# Designing a minibinder for a bacterial sucrose-phosphatase C-terminal domain-containing protein

The target was a bacterial sucrose-phosphatase C-terminal domain-containing protein.

Target sequence: MTTTNDTPSSDMDSRCREEVFELHRFFEDWFGGVLANWEDNFLRFSGVVAEDFEIISPAGKLSAREEILEGLESAHGTQSGEGMRIWIEDYRSRALSDDIQLVTFEEWQRVGGNTRVRLSTAILRRAPSTPNGVEWVRVHEVWLPDKSR

Starting binder sequence: MKRFRKALRLLRFASWLADDVPDPSDPSAKRFYSNFANFALRLLDEDGKKFSYDNLKSEEDIDEVIDLVRDYFDDEELDEIRRILKKFLDFKNQ

The two are predicted to dock like this:
Amino acid sequence: MTTTNDTPSSDMDSRCREEVFELHRFFEDWFGGVLANWEDNFLRFSGVVAEDFEIISPAGKLSAREEILEGLESAHGTQSGEGMRIWIEDYRSRALSDDIQLVTFEEWQRVGGNTRVRLSTAILRRAPSTPNGVEWVRVHEVWLPDKSR
Amino acid sequence: MKRFRKALRLLRFASWLADDVPDPSDPSAKRFYSNFANFALRLLDEDGKKFSYDNLKSEEDIDEVIDLVRDYFDDEELDEIRRILKKFLDFKNQ
Repeated sequence: MTTTNDTPSSDMDSRCREEVFELHRFFEDWFGGVLANWEDNFLRFSGVVAEDFEIISPAGKLSAREEILEGLESAHGTQSGEGMRIWIEDYRSRALSDDIQLVTFEEWQRVGGNTRVRLSTAILRRAPSTPNGVEWVRVHEVWLPDKSR
Repeated sequence: MKRFRKALRLLRFASWLADDVPDPSDPSAKRFYSNFANFALRLLDEDGKKFSYDNLKSEEDIDEVIDLVRDYFDDEELDEIRRILKKFLDFKNQ
């Protein structure tokens, strides 16, 4: 029985994939100073981060939405001229419910000719008013040092 | 003063990123981190010529930064800035 590959969960998979890829393109452009330092540009991040958002960094530090917004807003252009690249590999996801998607991906970063890779797990939730119809609820990430160089 | 507030937020952000560096000998991890720190230090430098991550080499350099910005931050904030700058020195020496 070919049951679920062409269903609503396929739609959430596509929305979350677009969100993961597009938001990381925003990070590249934001840190690199390609985007102007305007509130409307920063809204691409601040507008998709849920009010109850939390993130656990590879160092085991739990941070809430406000801390991340303040840090990232202040970080505009800090990597300008570094040739910074941020891209996603090995994206995977599955539905936890009609409105909640569990995603996993590798975040690759290159700065000054050297590469760092994080493996991230995220929870995204349906949010119709956002660009891709989803919002970020939680991220937990670890370093992949064997892929970093 | 908006630039001093931005500098403090960047110092905090850079301090958190330093805890996240898995191998202090890794040039790319140090470079990403040091770019945030350097940007923050340049925002604190009214002339834009004296303070940088590379020029932060001793406790005396920290004292100079604190003396320059003393009137723009309260004592608790100044203590925090000093702790973060000391952390930068320790990180550089790893």

Every structure here was computed, and every verdict on binding comes from a prediction of the interface rather than a measurement.

## The polar contacts of both helices

The first trial, N35D in the binder's second helix, underperformed the starting design in silico by a wide margin. N35 had hydrogen-bonded to the target's Q79 and rested against its E82, while the variant could not be placed reliably on the target. Aspartate has nearly the shape of asparagine, but it gives up a hydrogen-bond donor and adds a negative charge, probably an unwelcome one beside E82.

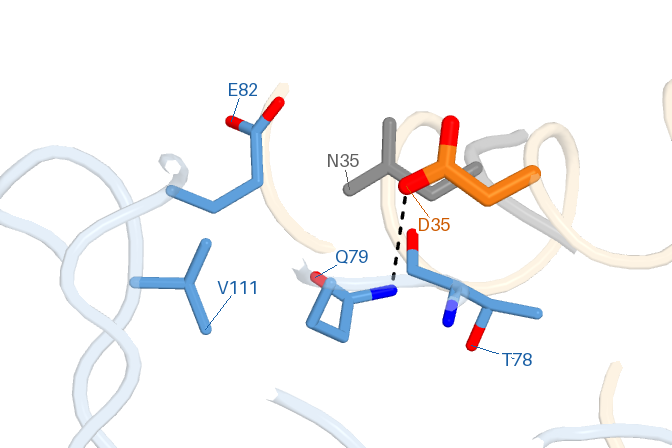
The N35D replacement near target residues T78, Q79, E82 and V111, with the old side chain in gray, the new one in orange and the target in blue. Only one of the repeated predictions is pictured each time, with dashes for its possible hydrogen bonds; the text counts only contacts that most of the models share.

Next came D20Y/R31V, which underperformed in silico. In the binder's first helix, D20 had touched the target's P58 and made hydrogen bonds involving the backbone with its A59 and W143. In the second, R31 had formed a salt bridge with target E82. The variant's binding mode was uncertain, and the loss could not be assigned to either replacement.

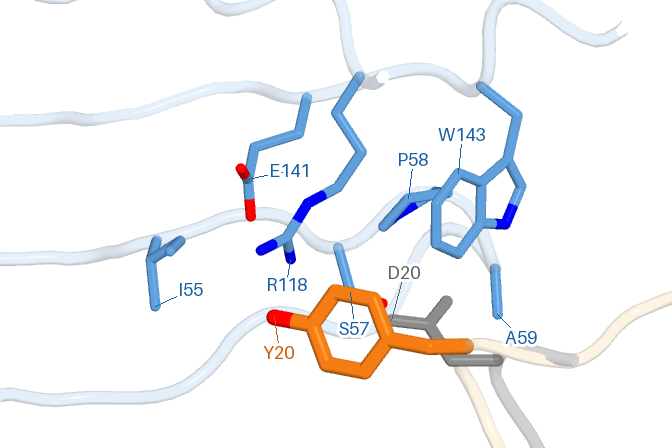
D20Y beside target residues S57, P58, A59 and W143.

D20F, tried alone, also underperformed the baseline in silico. Again no dependable model of the complex emerged. A phenyl ring cannot accept the hydrogen bond that aspartate took from the target's A59 backbone, and it may be too bulky for that spot.

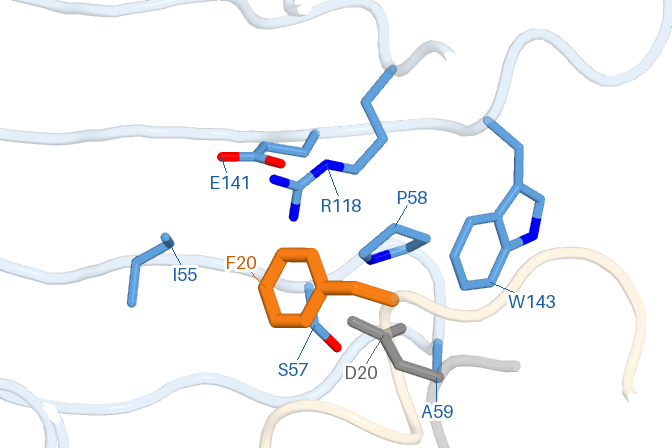
D20F with the target's S57, P58, A59 and W143.

## The first helix and a binder loop

K6R strongly outperformed the starting design in silico and became the baseline. The binder's lysine had simply leaned on target S74. Arginine kept that contact and added hydrogen bonds to the backbone of S74 and H76, where a target helix ends. Carbonyl groups at the end of a helix often lack partners, so the broad guanidinium group, rich in donors, probably suited this site better than lysine's single amine.

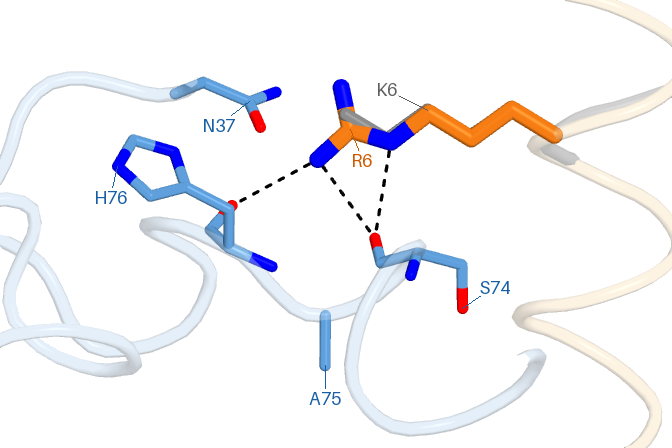
K6R next to target residues N37, S74, A75 and H76.

With W16M, the design outperformed the baseline in silico, and methionine was carried forward. The tryptophan had touched the target's S57, K61 and I68 and hydrogen-bonded to its S63, whereas methionine reached only K61. Elsewhere, binder D19 lost its salt bridge to K61, and binder F32 gained contact with target V111. These mostly shrinking contacts do not explain the gain, although a flexible side chain may have let the helix settle more comfortably.

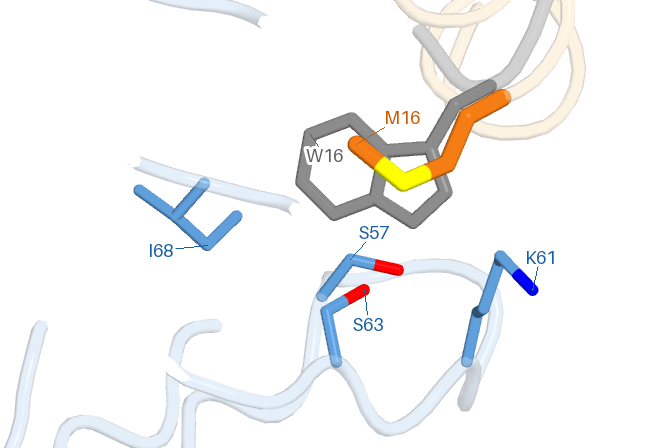
W16M among the target's S57, K61, S63 and I68.

D74S matched the baseline in silico and was not kept. Neither aspartate nor serine in this binder loop made lasting contact with the target. A new contact between binder Y33 and target R116 brought no evident benefit.

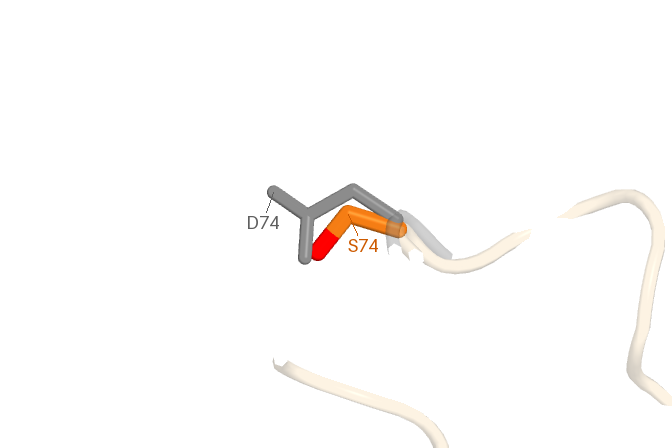
D74S, with no target residue close enough to draw.

## The target's strands and neighboring loops

The pair D20S/Y33D underperformed badly in silico. In the baseline, binder D20 engaged the target's S57, P58, A59 and W143, and serine held on to none of them. Binder Y33 had only grazed W143, while D33 formed a salt bridge with target R116. However, the binder shifted, losing its P22 contact with W143, its R31 salt bridge to E82 and its F32 backbone hydrogen bond to Q79. The new charge pair apparently could not make up for so much disruption, though either replacement might have caused the shift.

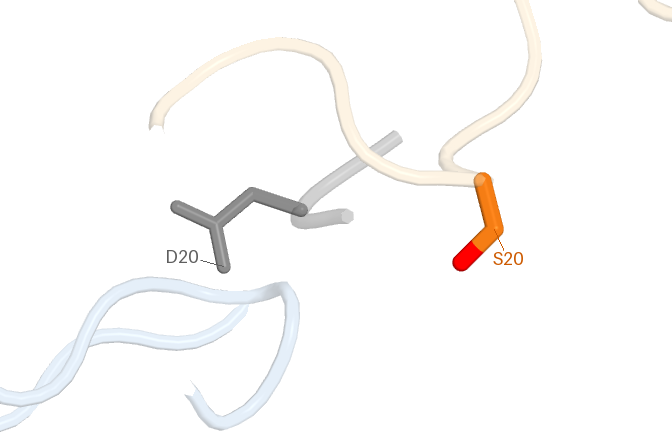
D20S, with the old binder laid onto the new pose and no target residue near enough to draw.

R9K/R31I outperformed the baseline in silico, and both replacements were retained. Binder R9 had only brushed the target's E70 and S74, whereas lysine settled against E70. At position 31, isoleucine gave up the salt bridge to target E82 and lay against V111 and N114, a plausible fit for a branched hydrocarbon beside a valine. Binder F32 also traded its contacts with Q79 and M84 for the target's N114 and T115. The credit could not be divided, but the E82 salt bridge was evidently dispensable.

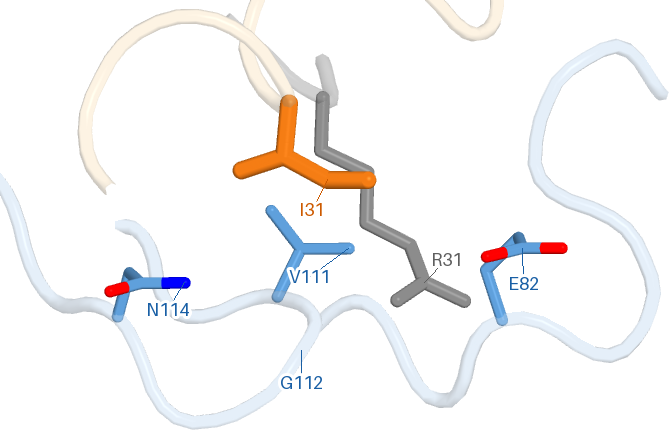
R31I near target residues E82, V111, G112 and N114.

For L10S/D20N, the result was severe underperformance in silico, with no trustworthy placement of the binder. Binder L10 had covered the target's S74, A75 and T78, a surface that small, polar serine would struggle to fill. Asparagine at position 20 preserved aspartate's size but removed its charge and turned an acceptor into a donor. Either change could have been costly.

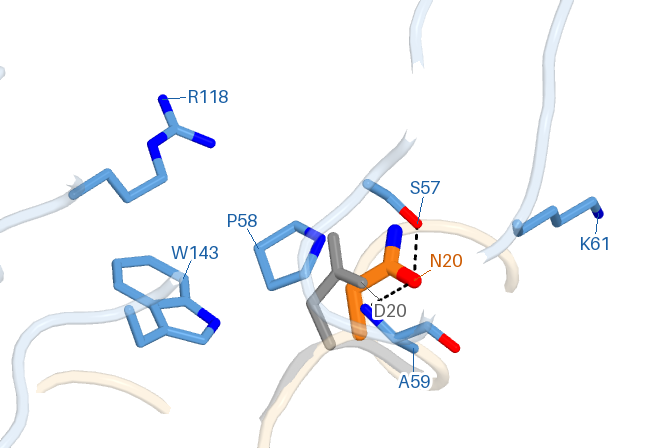
D20N beside the target's S57, P58, A59, K61 and W143.

## The nonpolar patch around target F31 and A75

K30R/F36M outperformed in silico and became the new baseline. Binder position 30 had no persistent target contact as lysine or arginine. M36 kept phenylalanine's contacts with the target's F31, A75 and T78 but no longer touched Q79. Meanwhile, binder F32 left N114, T115 and R116, reached target F31 and recovered its backbone hydrogen bond to Q79. The slimmer methionine may have made room for its neighbor, although this trial did not separate it from K30R.

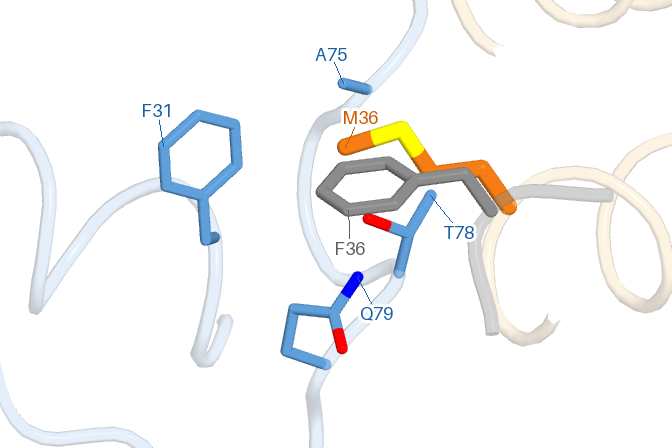
F36M against target residues F31, A75, T78 and Q79.

D19F/F32Y underperformed the baseline in silico by a large amount. Binder position 19 only skimmed target A59, before and after. Y32 kept the backbone hydrogen bond to Q79 and the contact with M84, but touched R116 in place of the target's F31 and Q109. Binder M36 also lost A75. The added hydroxyl may have kept the ring from seating against target F31, but a cost from exposing phenylalanine at position 19 could not be excluded.

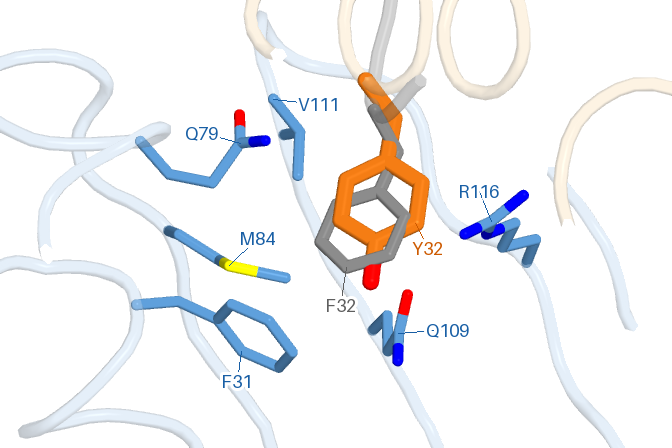
F32Y with the target's F31, Q79, M84, Q109, V111 and R116.

I31A came out about level with the baseline in silico, so isoleucine stayed. Alanine made only glancing contact with the target's Q79 and V111, where isoleucine had rested against V111. That nonpolar contact therefore seemed to contribute little, and the earlier gain from R9K/R31I may have owed more to removing R31 or to the change at position 9.

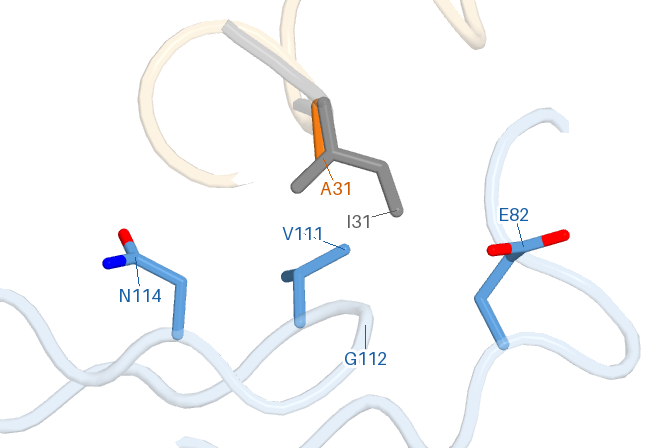
I31A near target residues E82, V111, G112 and N114.

Exchanging two first-helix side chains, L10F/F13L, produced a design that greatly underperformed in silico. Binder L10 had lain over the target's S74, A75 and T78, and binder F13 over its G71, L72 and A75. After the swap, the complex could not be modelled with confidence. The composition was unchanged, which suggests that placement mattered: glycine and alanine leave a shallow surface on a helix that a flat ring at position 13 can cover well.

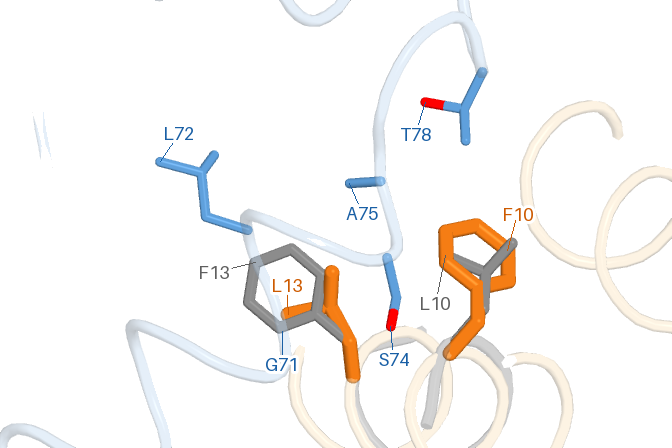
L10F and F13L along the target's G71, L72, S74, A75 and T78.

L10F/S28M likewise underperformed heavily in silico. F10 touched the same target residues as leucine had. Binder S28 had made a backbone hydrogen bond with target N114, which gave way to methionine contacts with V111, N114 and R116. Binder F32 lost the target's F31 and Q109, along with its hydrogen bond to Q79. Extra bulk at either position may have pushed the central contacts out of place.

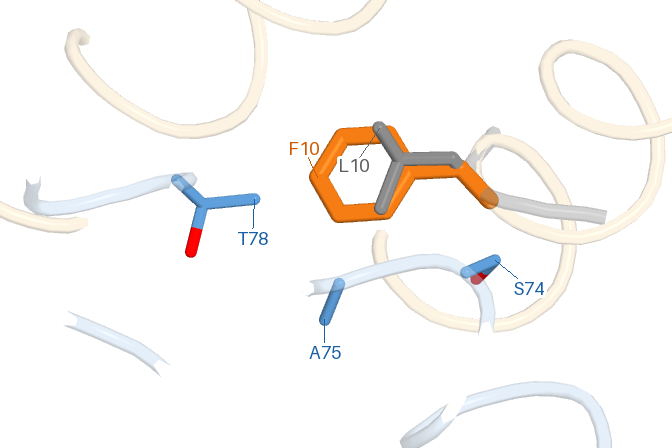
L10F over target residues S74, A75 and T78.

## The rim and center of the interface

A29Y performed on a par with the baseline in silico and was set aside. The binder's alanine had scarcely reached the target's N114 and R116. Tyrosine lay against R116, W143 and S148 and hydrogen-bonded to S148, while binder F32 exchanged Q109 for R116. The added contacts gave no net gain, perhaps because S148 lies at the target's chain end, which is likely to be mobile.

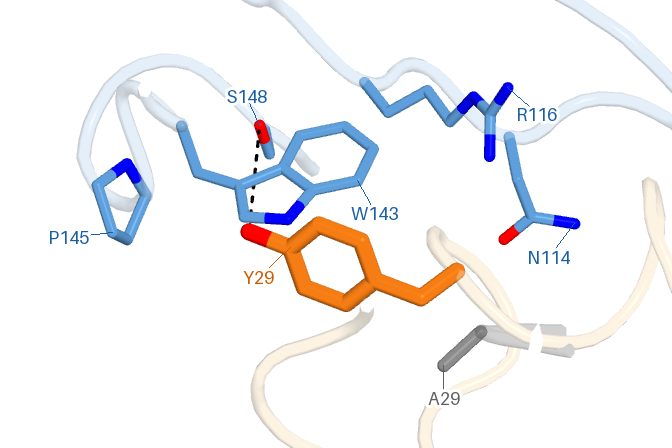
A29Y beside the target's N114, R116, W143, P145 and S148.

M16K/M36F underperformed in silico, leaving the baseline unchanged. K16 formed a salt bridge with target E67 in place of methionine's contact with K61, and binder F13 lost L72. With phenylalanine back at position 36 and touching Q79, binder F32 again moved to N114 and T115, losing target F31 and the Q79 hydrogen bond. This mirrored K30R/F36M and supported the idea that position 36 steers F32, though the lysine may have shared the blame.

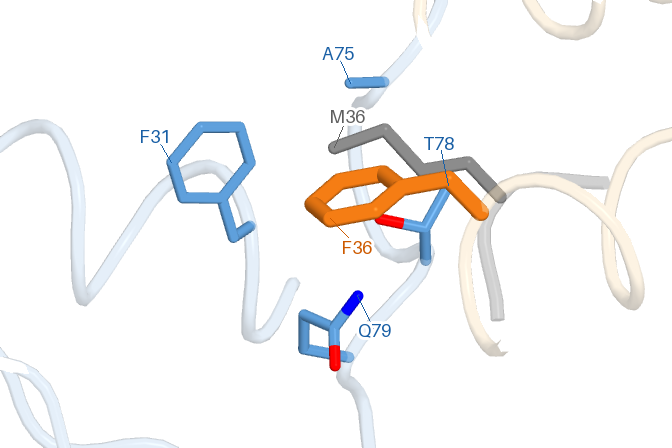
M36F against target residues F31, A75, T78 and Q79.

## What the target wants from a binder

The best design carried K6R/R9K/W16M/K30R/R31I/F36M. It far outperformed the starting design in silico, with a confidently predicted interface.

Final binder sequence: MKRFRRALKLLRFASMLADDVPDPSDPSARIFYSNMANFALRLLDEDGKKFSYDNLKSEEDIDEVIDLVRDYFDDEELDEIRRILKKFLDFKNQ

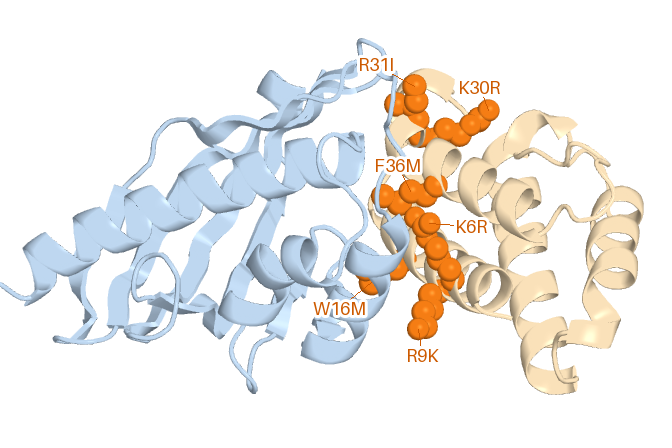
The whole final complex, with the target in pale blue, the binder in pale orange and side chains that differ from the start as orange spheres.

The predictions favor a closely fitted nonpolar center. On the binder, that means L10 and F13 over the target helix around G71 and A75, with F32 and M36 reaching target F31 and F39 resting on T78. Methionine was preferred to tryptophan at position 16 and, less certainly, to phenylalanine at 36.

Around that center, they favor specific polar partners: arginine at binder position 6 for the backbone of target S74 and H76, asparagine at 35 for Q79, and aspartate at 20 for S57 and the A59 backbone. Every variant that replaced D20 fared worse, although only D20F was tested alone. Binder positions 29, 31 and 74 tolerated the single replacements tried.

The predictions argue against a negative charge at binder position 35 and a phenyl ring at 20. Paired replacements also cast doubt on changing L10 or F13, adding bulk at 28 and adding a hydroxyl at 32. New salt bridges and extra rim contacts did not guarantee better predicted binding, so the fit of the center and its surrounding hydrogen bonds should come first.